Design review of a minibinder against RuvC

The target is the crossover junction endodeoxyribonuclease RuvC from Chloroflexota.

Target sequence: MRVLGIDPGTLQLGYGLIEEVQGRLHVYDFGTLKFRSSLPMEQRLYQIYSHLLNMVSVLNPDEVAIEEPFMGQGDSQYVSPAFAVGQAQAAVLIASASQGIPIFRYSPSQVKSSVADHGSASKEQVQTMVKLILSLSEPPKPFDASDALAIALCHLRQRAITNLIDTST

Starting binder sequence: RRKISKEEFASIFYDVIDYIKEELGFDKEEVLKNAPEDPEESRQFVILFRFYLTFFLSDFLSQ

Co-folded model of the target and the binder:
Amino acid sequence: MRVLGIDPGTLQLGYGLIEEVQGRLHVYDFGTLKFRSSLPMEQRLYQIYSHLLNMVSVLNPDEVAIEEPFMGQGDSQYVSPAFAVGQAQAAVLIASASQGIPIFRYSPSQVKSSVADHGSASKEQVQTMVKLILSLSEPPKPFDASDALAIALCHLRQRAITNLIDTST
Amino acid sequence: RRKISKEEFASIFYDVIDYIKEELGFDKEEVLKNAPEDPEESRQFVILFRFYLTFFLSDFLSQ
Repeated sequence: MRVLGIDPGTLQLGYGLIEEVQGRLHVYDFGTLKFRSSLPMEQRLYQIYSHLLNMVSVLNPDEVAIEEPFMGQGDSQYVSPAFAVGQAQAAVLIASASQGIPIFRYSPSQVKSSVADHGSASKEQVQTMVKLILSLSEPPKPFDASDALAIALCHLRQRAITNLIDTST
Repeated sequence: RRKISKEEFASIFYDVIDYIKEELGFDKEEVLKNAPEDPEESRQFVILFRFYLTFFLSDFLSQ
């Protein structure tokens, strides 16, 4: 099972590809995509879509896992980081859907609870646990790449939990 | 619907401990020995163990 984790953003987007085989985890790739802040939003979204299509073609994931935007208090009509993240997410959703790849969404607290044991874990705590779980020689950098790997791990663990429930019932 | 015997669960339990030691470099005995001065390492071991126990159990029941 190959899972592509995505930490969406319109200026920087994290990605991480993890394969699980018989309980063993292997990292194939991780990193970030960076977009020029001087580009209009629609051009940055097009670049996200285009890069996602290429990543799917090259990396051949079975599933995509993506983090949902943090939804703040009800002033959504004002510009917030969650709005921009939601736009980046939409570009990823469209690219993945166009290739027939199932997409799974996780809240920030689900991801943190899964890899770091509490929903309010720091980025440093998440990064440390990602390094340890994946047996990496160095902490994955930057935090967006670490978060993308954490999203992929969260999905893989949720798949395992779902399988336990289904086979136990 | 498959159930896990006490013996099978114990075997999987030790397989996870061995995997964390051999593949991830966390020796349970060393971590516990150091826990009074380094409780964070003990916390990290518990997270690793719970994380991988989920995978090993899932894999076992899928066979």

Every structure and effect reported here comes from computer prediction, and none from measurement.

The first step puts isoleucine in place of the binder's Gln44, and the binder becomes neither tighter nor weaker in the prediction. Both side chains rest against the target's Met129 and Leu132, so extra hydrophobicity seems to add little here. The starting design remains the template, meaning the best design so far, on which each step builds.

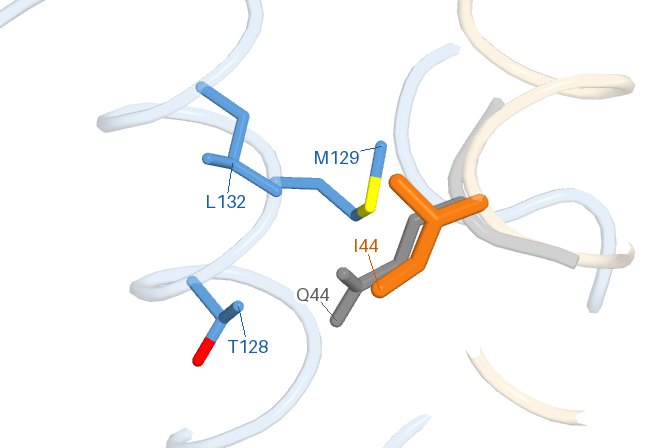
Isoleucine in place of Gln44 near the target's Thr128, Met129 and Leu132, with the old side chain gray, the new one orange and target residues blue. In every panel, a dashed line is a polar contact in that particular model; only those that persist from model to model count as bonds in the text.

The variant with isoleucine in place of Leu24 and threonine in place of Leu48 shows essentially unchanged predicted binding. Ile24 keeps the contact with target Ser135, while the shorter Thr48 only grazes the target's Met129, Leu132 and Ile133. The contacts do not explain why this thinner packing is tolerated. Neither replacement is kept.

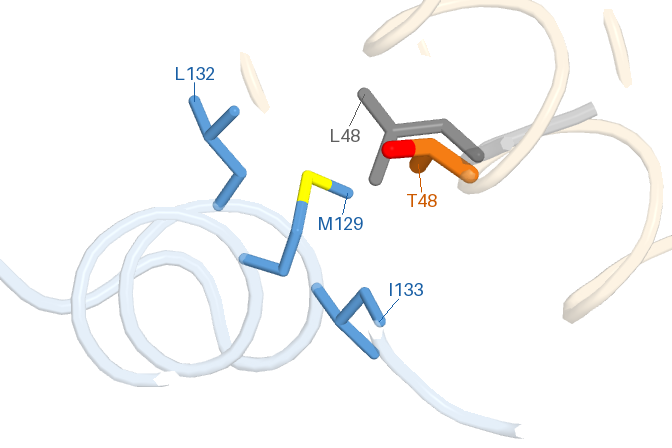
Threonine in place of Leu48, with the target's Met129, Leu132 and Ile133.

For phenylalanine in place of Tyr19, in the binder's first helix, the predicted outcome against the template is a gain. Either ring lies against target Arg24, and binder Phe51 now also reaches target Leu25. The tyrosine hydroxyl makes no hydrogen bond to the target, so removing it may spare a poorly satisfied polar group. This variant becomes the template.

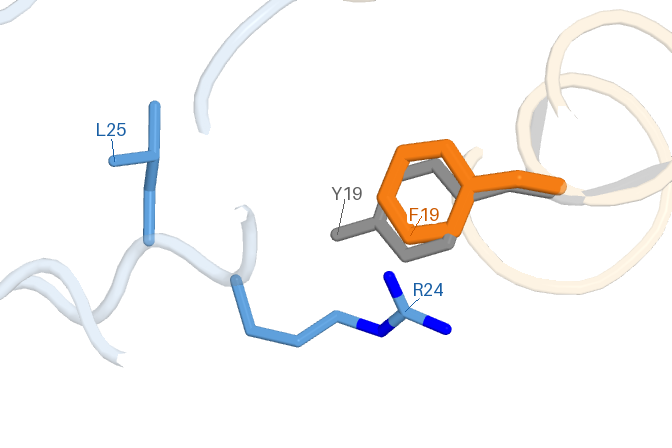
Phenylalanine in place of Tyr19, with the target's Arg24 and Leu25.

Threonine in place of Phe51, in the binder's third helix, leaves the predicted hold on the target far looser. The phenylalanine sits among the target's Leu25, Ile133, Leu153 and Arg157, whereas the variant cannot be placed on the target with confidence. A small polar side chain probably leaves this largely hydrophobic pocket unfilled. Phe51 stays.

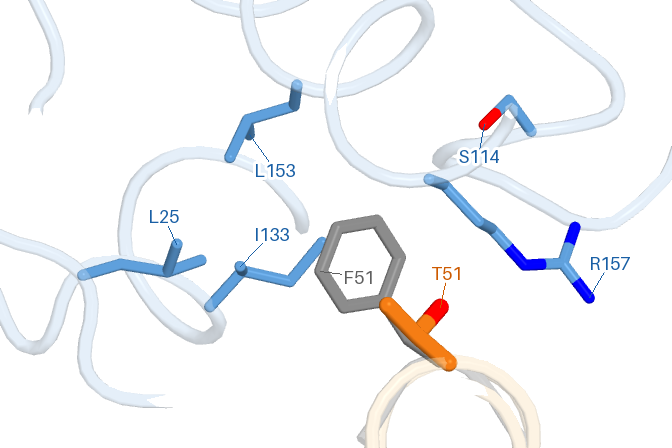
Threonine in place of Phe51, overlaid on the earlier design's pose, near the target's Leu25, Ile133, Leu153 and Arg157.

Once glutamine in place of Arg43 and tryptophan in place of Phe51 are introduced, the binder is predicted to be much weaker. Arg43 lightly touches the target's Ala116 and Gln125, while glutamine finds no lasting partner. Trp51 reaches the target's Ser114 and Val115, but both it and binder Tyr52 lose target Leu25. The larger ring may disturb the fit, although either replacement could be responsible. Both are dropped.

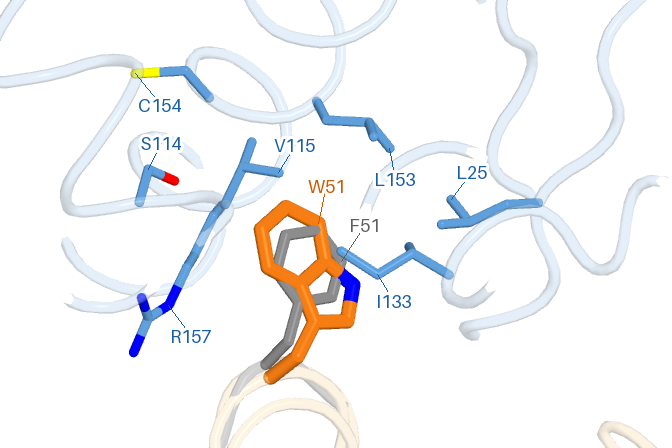
Tryptophan in place of Phe51, with target residues including Leu25, Ser114, Val115, Ile133, Leu153 and Arg157.

The variant with leucine in place of Phe55 and valine in place of Leu61 shows better predicted binding. Leu55 retains the target's Gly23 and Leu25 but gives up Glu20, Leu156, Arg157 and Ala160. Val61 adds target Thr167 to the existing contact with Leu164, and binder Phe56 settles against target Gly23. Smaller side chains may let the third helix seat more comfortably, though the credit cannot be divided. Both enter the template.

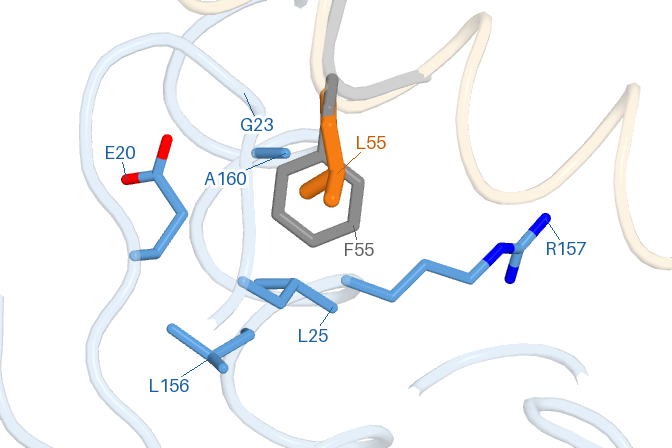
Leucine in place of Phe55, with the target's Glu20, Gly23, Leu25, Leu156, Arg157 and Ala160.

With threonine in place of Arg43 and glutamine in place of Phe51, the computed result is a large loss. In the template, Arg43 hydrogen-bonds to the backbone of target Ala116 and Phe51 fills its pocket, but the variant has no reliable bound arrangement. This fits the pocket's apparent dislike of polar residues, although the shorter side chain at 43 may contribute. The template stands.

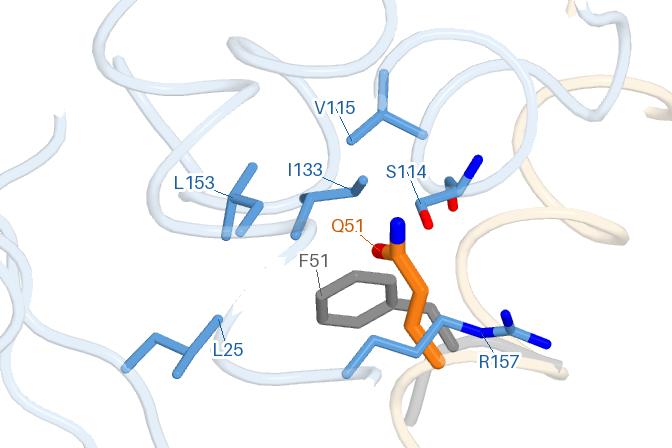
Glutamine in place of Phe51, overlaid on the earlier design's pose, near the target's Leu25, Ile133, Leu153 and Arg157.

Leucine in place of Lys28, together with lysine in place of Leu48, loosens the modelled hold. Position 28, in the second helix, has no stable target contact in either form. Lys48 still meets the target's Leu132 and Ile133 but loses Met129, and binder Glu23 trades a backbone hydrogen bond with target Ser135 for a salt bridge with target Arg24. A charge on this hydrophobic patch is plausibly costlier than the earlier threonine. Neither replacement is adopted.

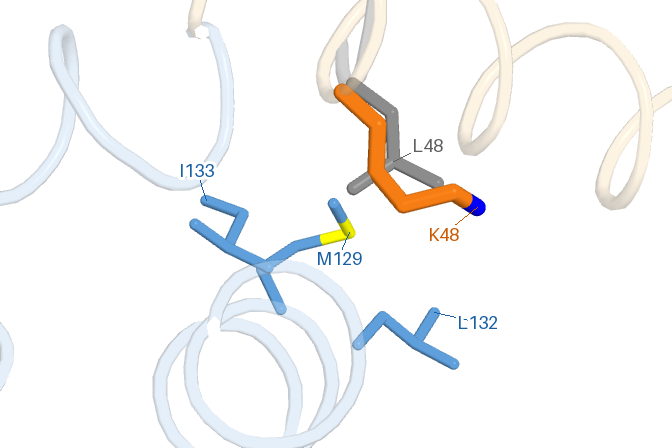
Lysine in place of Leu48, with the target's Met129, Leu132 and Ile133.

With phenylalanine in place of Tyr52 and isoleucine in place of Val61, the binder is expected to be about as tight as before. Phe52 keeps the packing on the target's Leu25 and Ile133 but cannot hydrogen-bond to the Ile133 backbone. Ile61 stays on target Leu164 and exchanges Thr167 for Asn163. Unless the two effects cancel, the ring at 52 matters more than its hydroxyl. The template is unchanged.

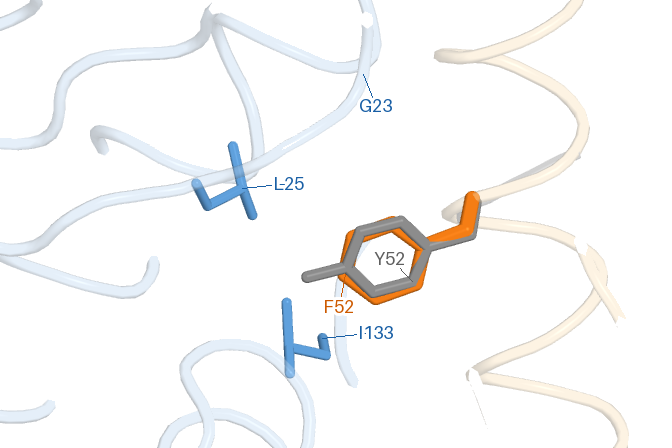
Phenylalanine in place of Tyr52, with the target's Gly23, Leu25 and Ile133.

The variant carrying arginine in place of Lys6 and asparagine in place of Glu8 shows improved predicted binding. Neither of these first-helix positions holds a target contact before or after, and binder Glu23 loses its backbone hydrogen bond to target Ser135. The contacts do not account for the gain, which might reflect the binder's own fold or charge. Both replacements join the template.

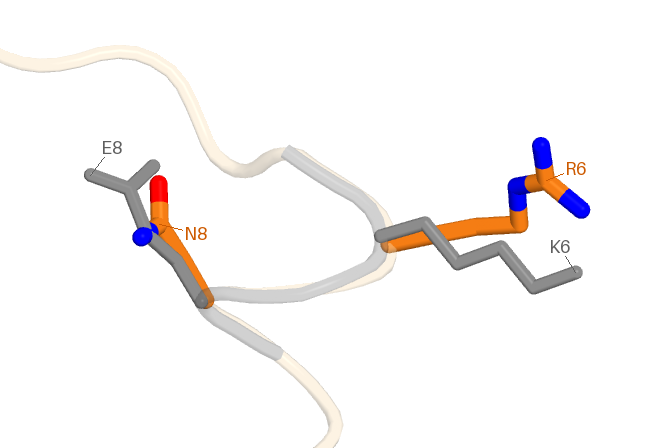
Arginine in place of Lys6 and asparagine in place of Glu8, with no target residue near enough to draw.

For tryptophan in place of Phe19 and methionine in place of Arg43, the prediction is a large loss. Trp19 only brushes the target's Arg24 and Ile133, where phenylalanine rests against Arg24. Met43 skims target Asp117 and lacks arginine's side-chain donors for the Ala116 backbone. Either lost interaction could matter, and the pair is discarded.

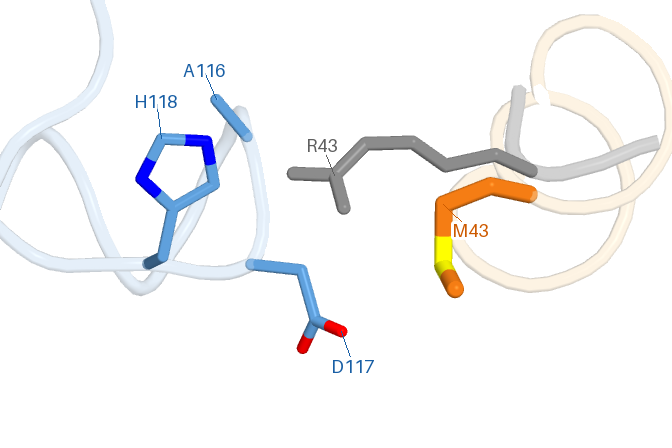
Methionine in place of Arg43, with the target's Ala116, Asp117 and His118.

Valine in place of Phe19, with leucine in place of Val61, leaves the computed hold looser. Val19 scarcely reaches target Arg24, and binder Tyr52 loses target Leu25. Leu61 touches the target's Leu164 and Thr167, and the binder's Glu23 and Leu24 gain contacts, without an overall benefit. The missing ring at 19 is a plausible cause, but the return to leucine at 61 may share the blame. Neither is carried forward.

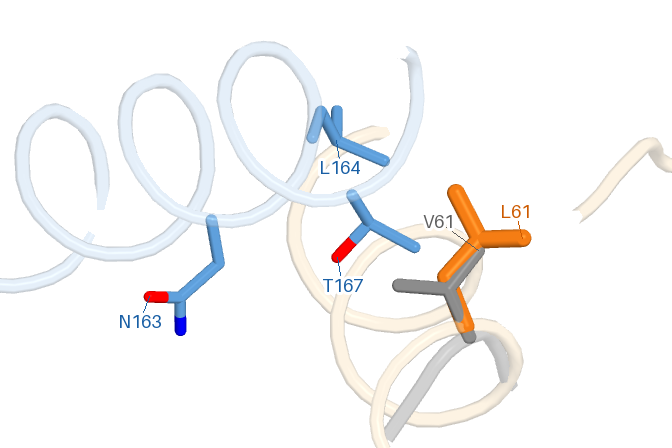
Leucine in place of Val61, with the target's Asn163, Leu164 and Thr167.

Once tryptophan in place of Phe51 and glutamate in place of Leu55 are introduced, the binder becomes far weaker in the model. Trp51 occupies the phenylalanine's pocket and touches target Leu25, which the binder's Tyr52 and Glu55 no longer do. Glu55 also brings a negative charge close to target Glu20. Repulsion and crowding may both contribute, despite a new hydrogen bond from binder Thr54 to target Arg157. The template is retained.

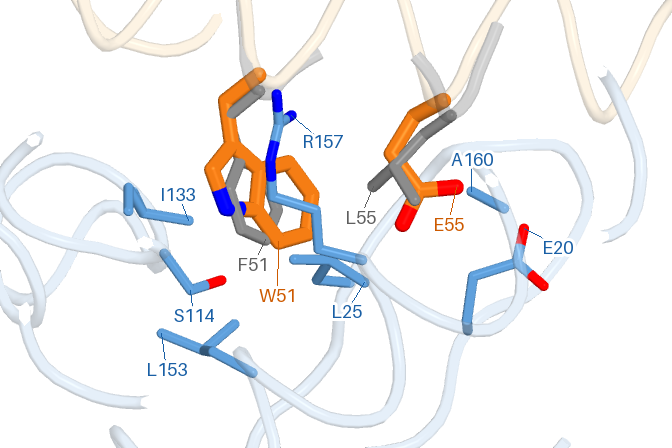
Tryptophan in place of Phe51 and glutamate in place of Leu55, with target residues including Glu20, Leu25, Ile133, Leu153 and Arg157.

The variant with isoleucine in place of Arg50 and tryptophan in place of Tyr52 shows much poorer predicted binding. Ile50 forfeits the salt bridge to target Asp117 and only grazes Arg157. Trp52 contacts the target's Arg24 and Leu25 but loses both the packing and the hydrogen bond at Ile133, while binder Leu55 leaves target Gly23. The missing charge and the bulkier ring are both suspects, and neither replacement is kept.

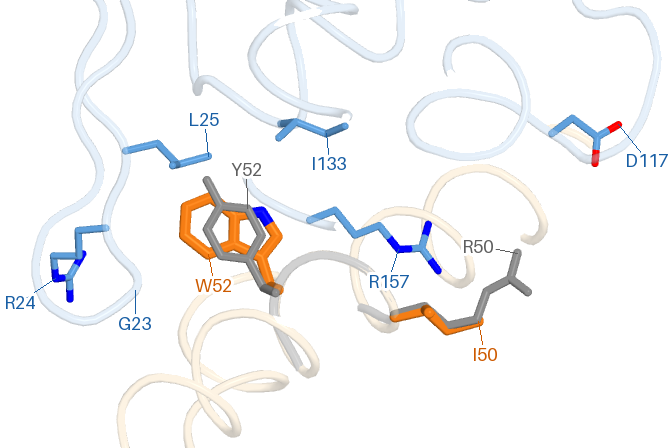
Isoleucine in place of Arg50 and tryptophan in place of Tyr52, with target residues including Arg24, Leu25, Asp117, Ile133 and Arg157.

The expected outcome for methionine in place of Phe19 and proline in place of Arg50 is a large loss. Met19 makes only glancing contact with target Arg24, and binder Phe26 loses target Leu132. Pro50 removes the salt bridge to target Asp117 and, lacking a backbone NH, probably strains the third helix. New contacts from the binder's Glu23, Leu24 and Thr54 do not compensate, so the template stands.

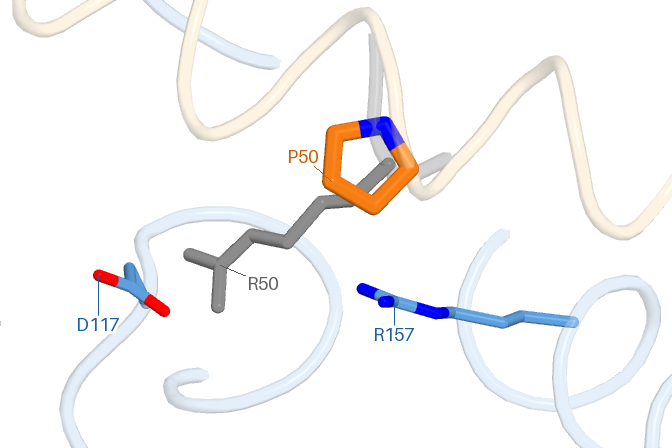
Proline in place of Arg50, with the target's Asp117 and Arg157.

Glycine in place of Leu24, with glutamate in place of Gln44, leaves the predicted hold far looser. Leu24 touches the target's Leu132, Ile133 and Ser135 only lightly, and glycine has no steady contact. Glu44 still lies on the target's Met129 and Leu132. Elsewhere, the binder's Phe19, Phe26 and Leu48 lose target Arg24, Leu132 and Met129 respectively. Glycine may unsettle the first helix, and a charge may suit this hydrophobic surface poorly. Both are dropped.

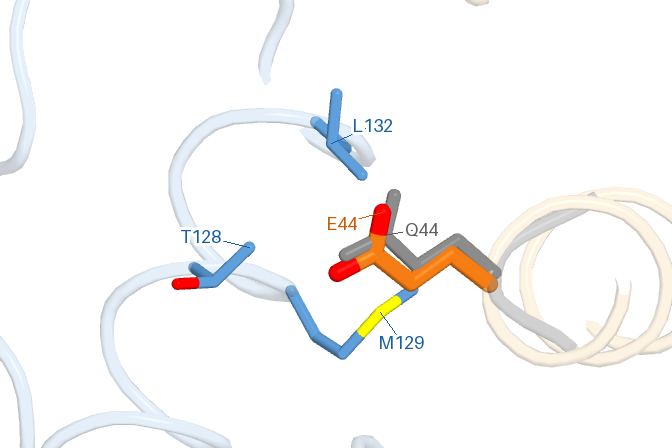
Glutamate in place of Gln44, with the target's Thr128, Met129 and Leu132.

The best design overall carries Arg6, Asn8, Phe19, Leu55 and Val61. It is predicted to bind far better than the starting design, with a confidently modelled interface.

Final binder sequence: RRKISRENFASIFYDVIDFIKEELGFDKEEVLKNAPEDPEESRQFVILFRFYLTLFLSDFVSQ

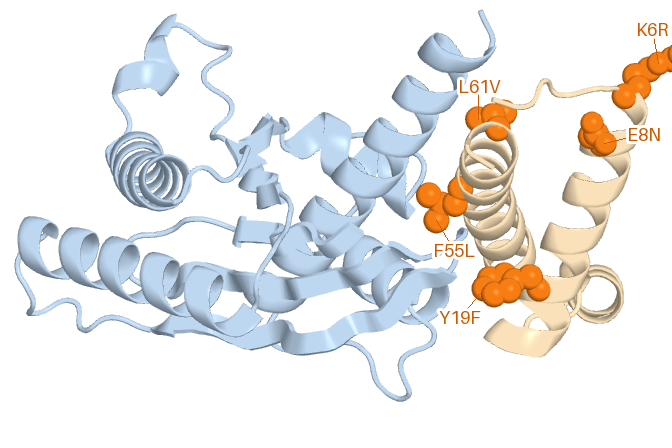
The whole final complex, with the target pale blue, the binder pale orange and the side chains that differ from the start as orange spheres.

The predictions favor an interface carried by the binder's third helix. Phenylalanine at 51, against the target's Ile133, Leu153 and Arg157, has the clearest support. They also favor uncharged residues at 44 and 48 over target Met129 and Leu132, tyrosine or phenylalanine at 52 against target Leu25 and Ile133, and leucine at 55 paired with valine or isoleucine at 61. Arginines at 43 and 50, facing the target's Ala116 backbone and Asp117, appear worth keeping, though neither is tested alone. Binder Ile47 packs on target Met129, and Ser58 and Ser62 hydrogen-bond to target Asn163, but these positions are never varied.

In the first helix, the predictions favor phenylalanine at 19 against target Arg24, leucine or isoleucine at 24, and the unexplained pairing of Arg6 with Asn8. They argue against polar residues at 51 and, on evidence from paired replacements only, against tryptophan at 19, 51 or 52, acids at 44 or 55, lysine at 48, glycine at 24 and proline at 50.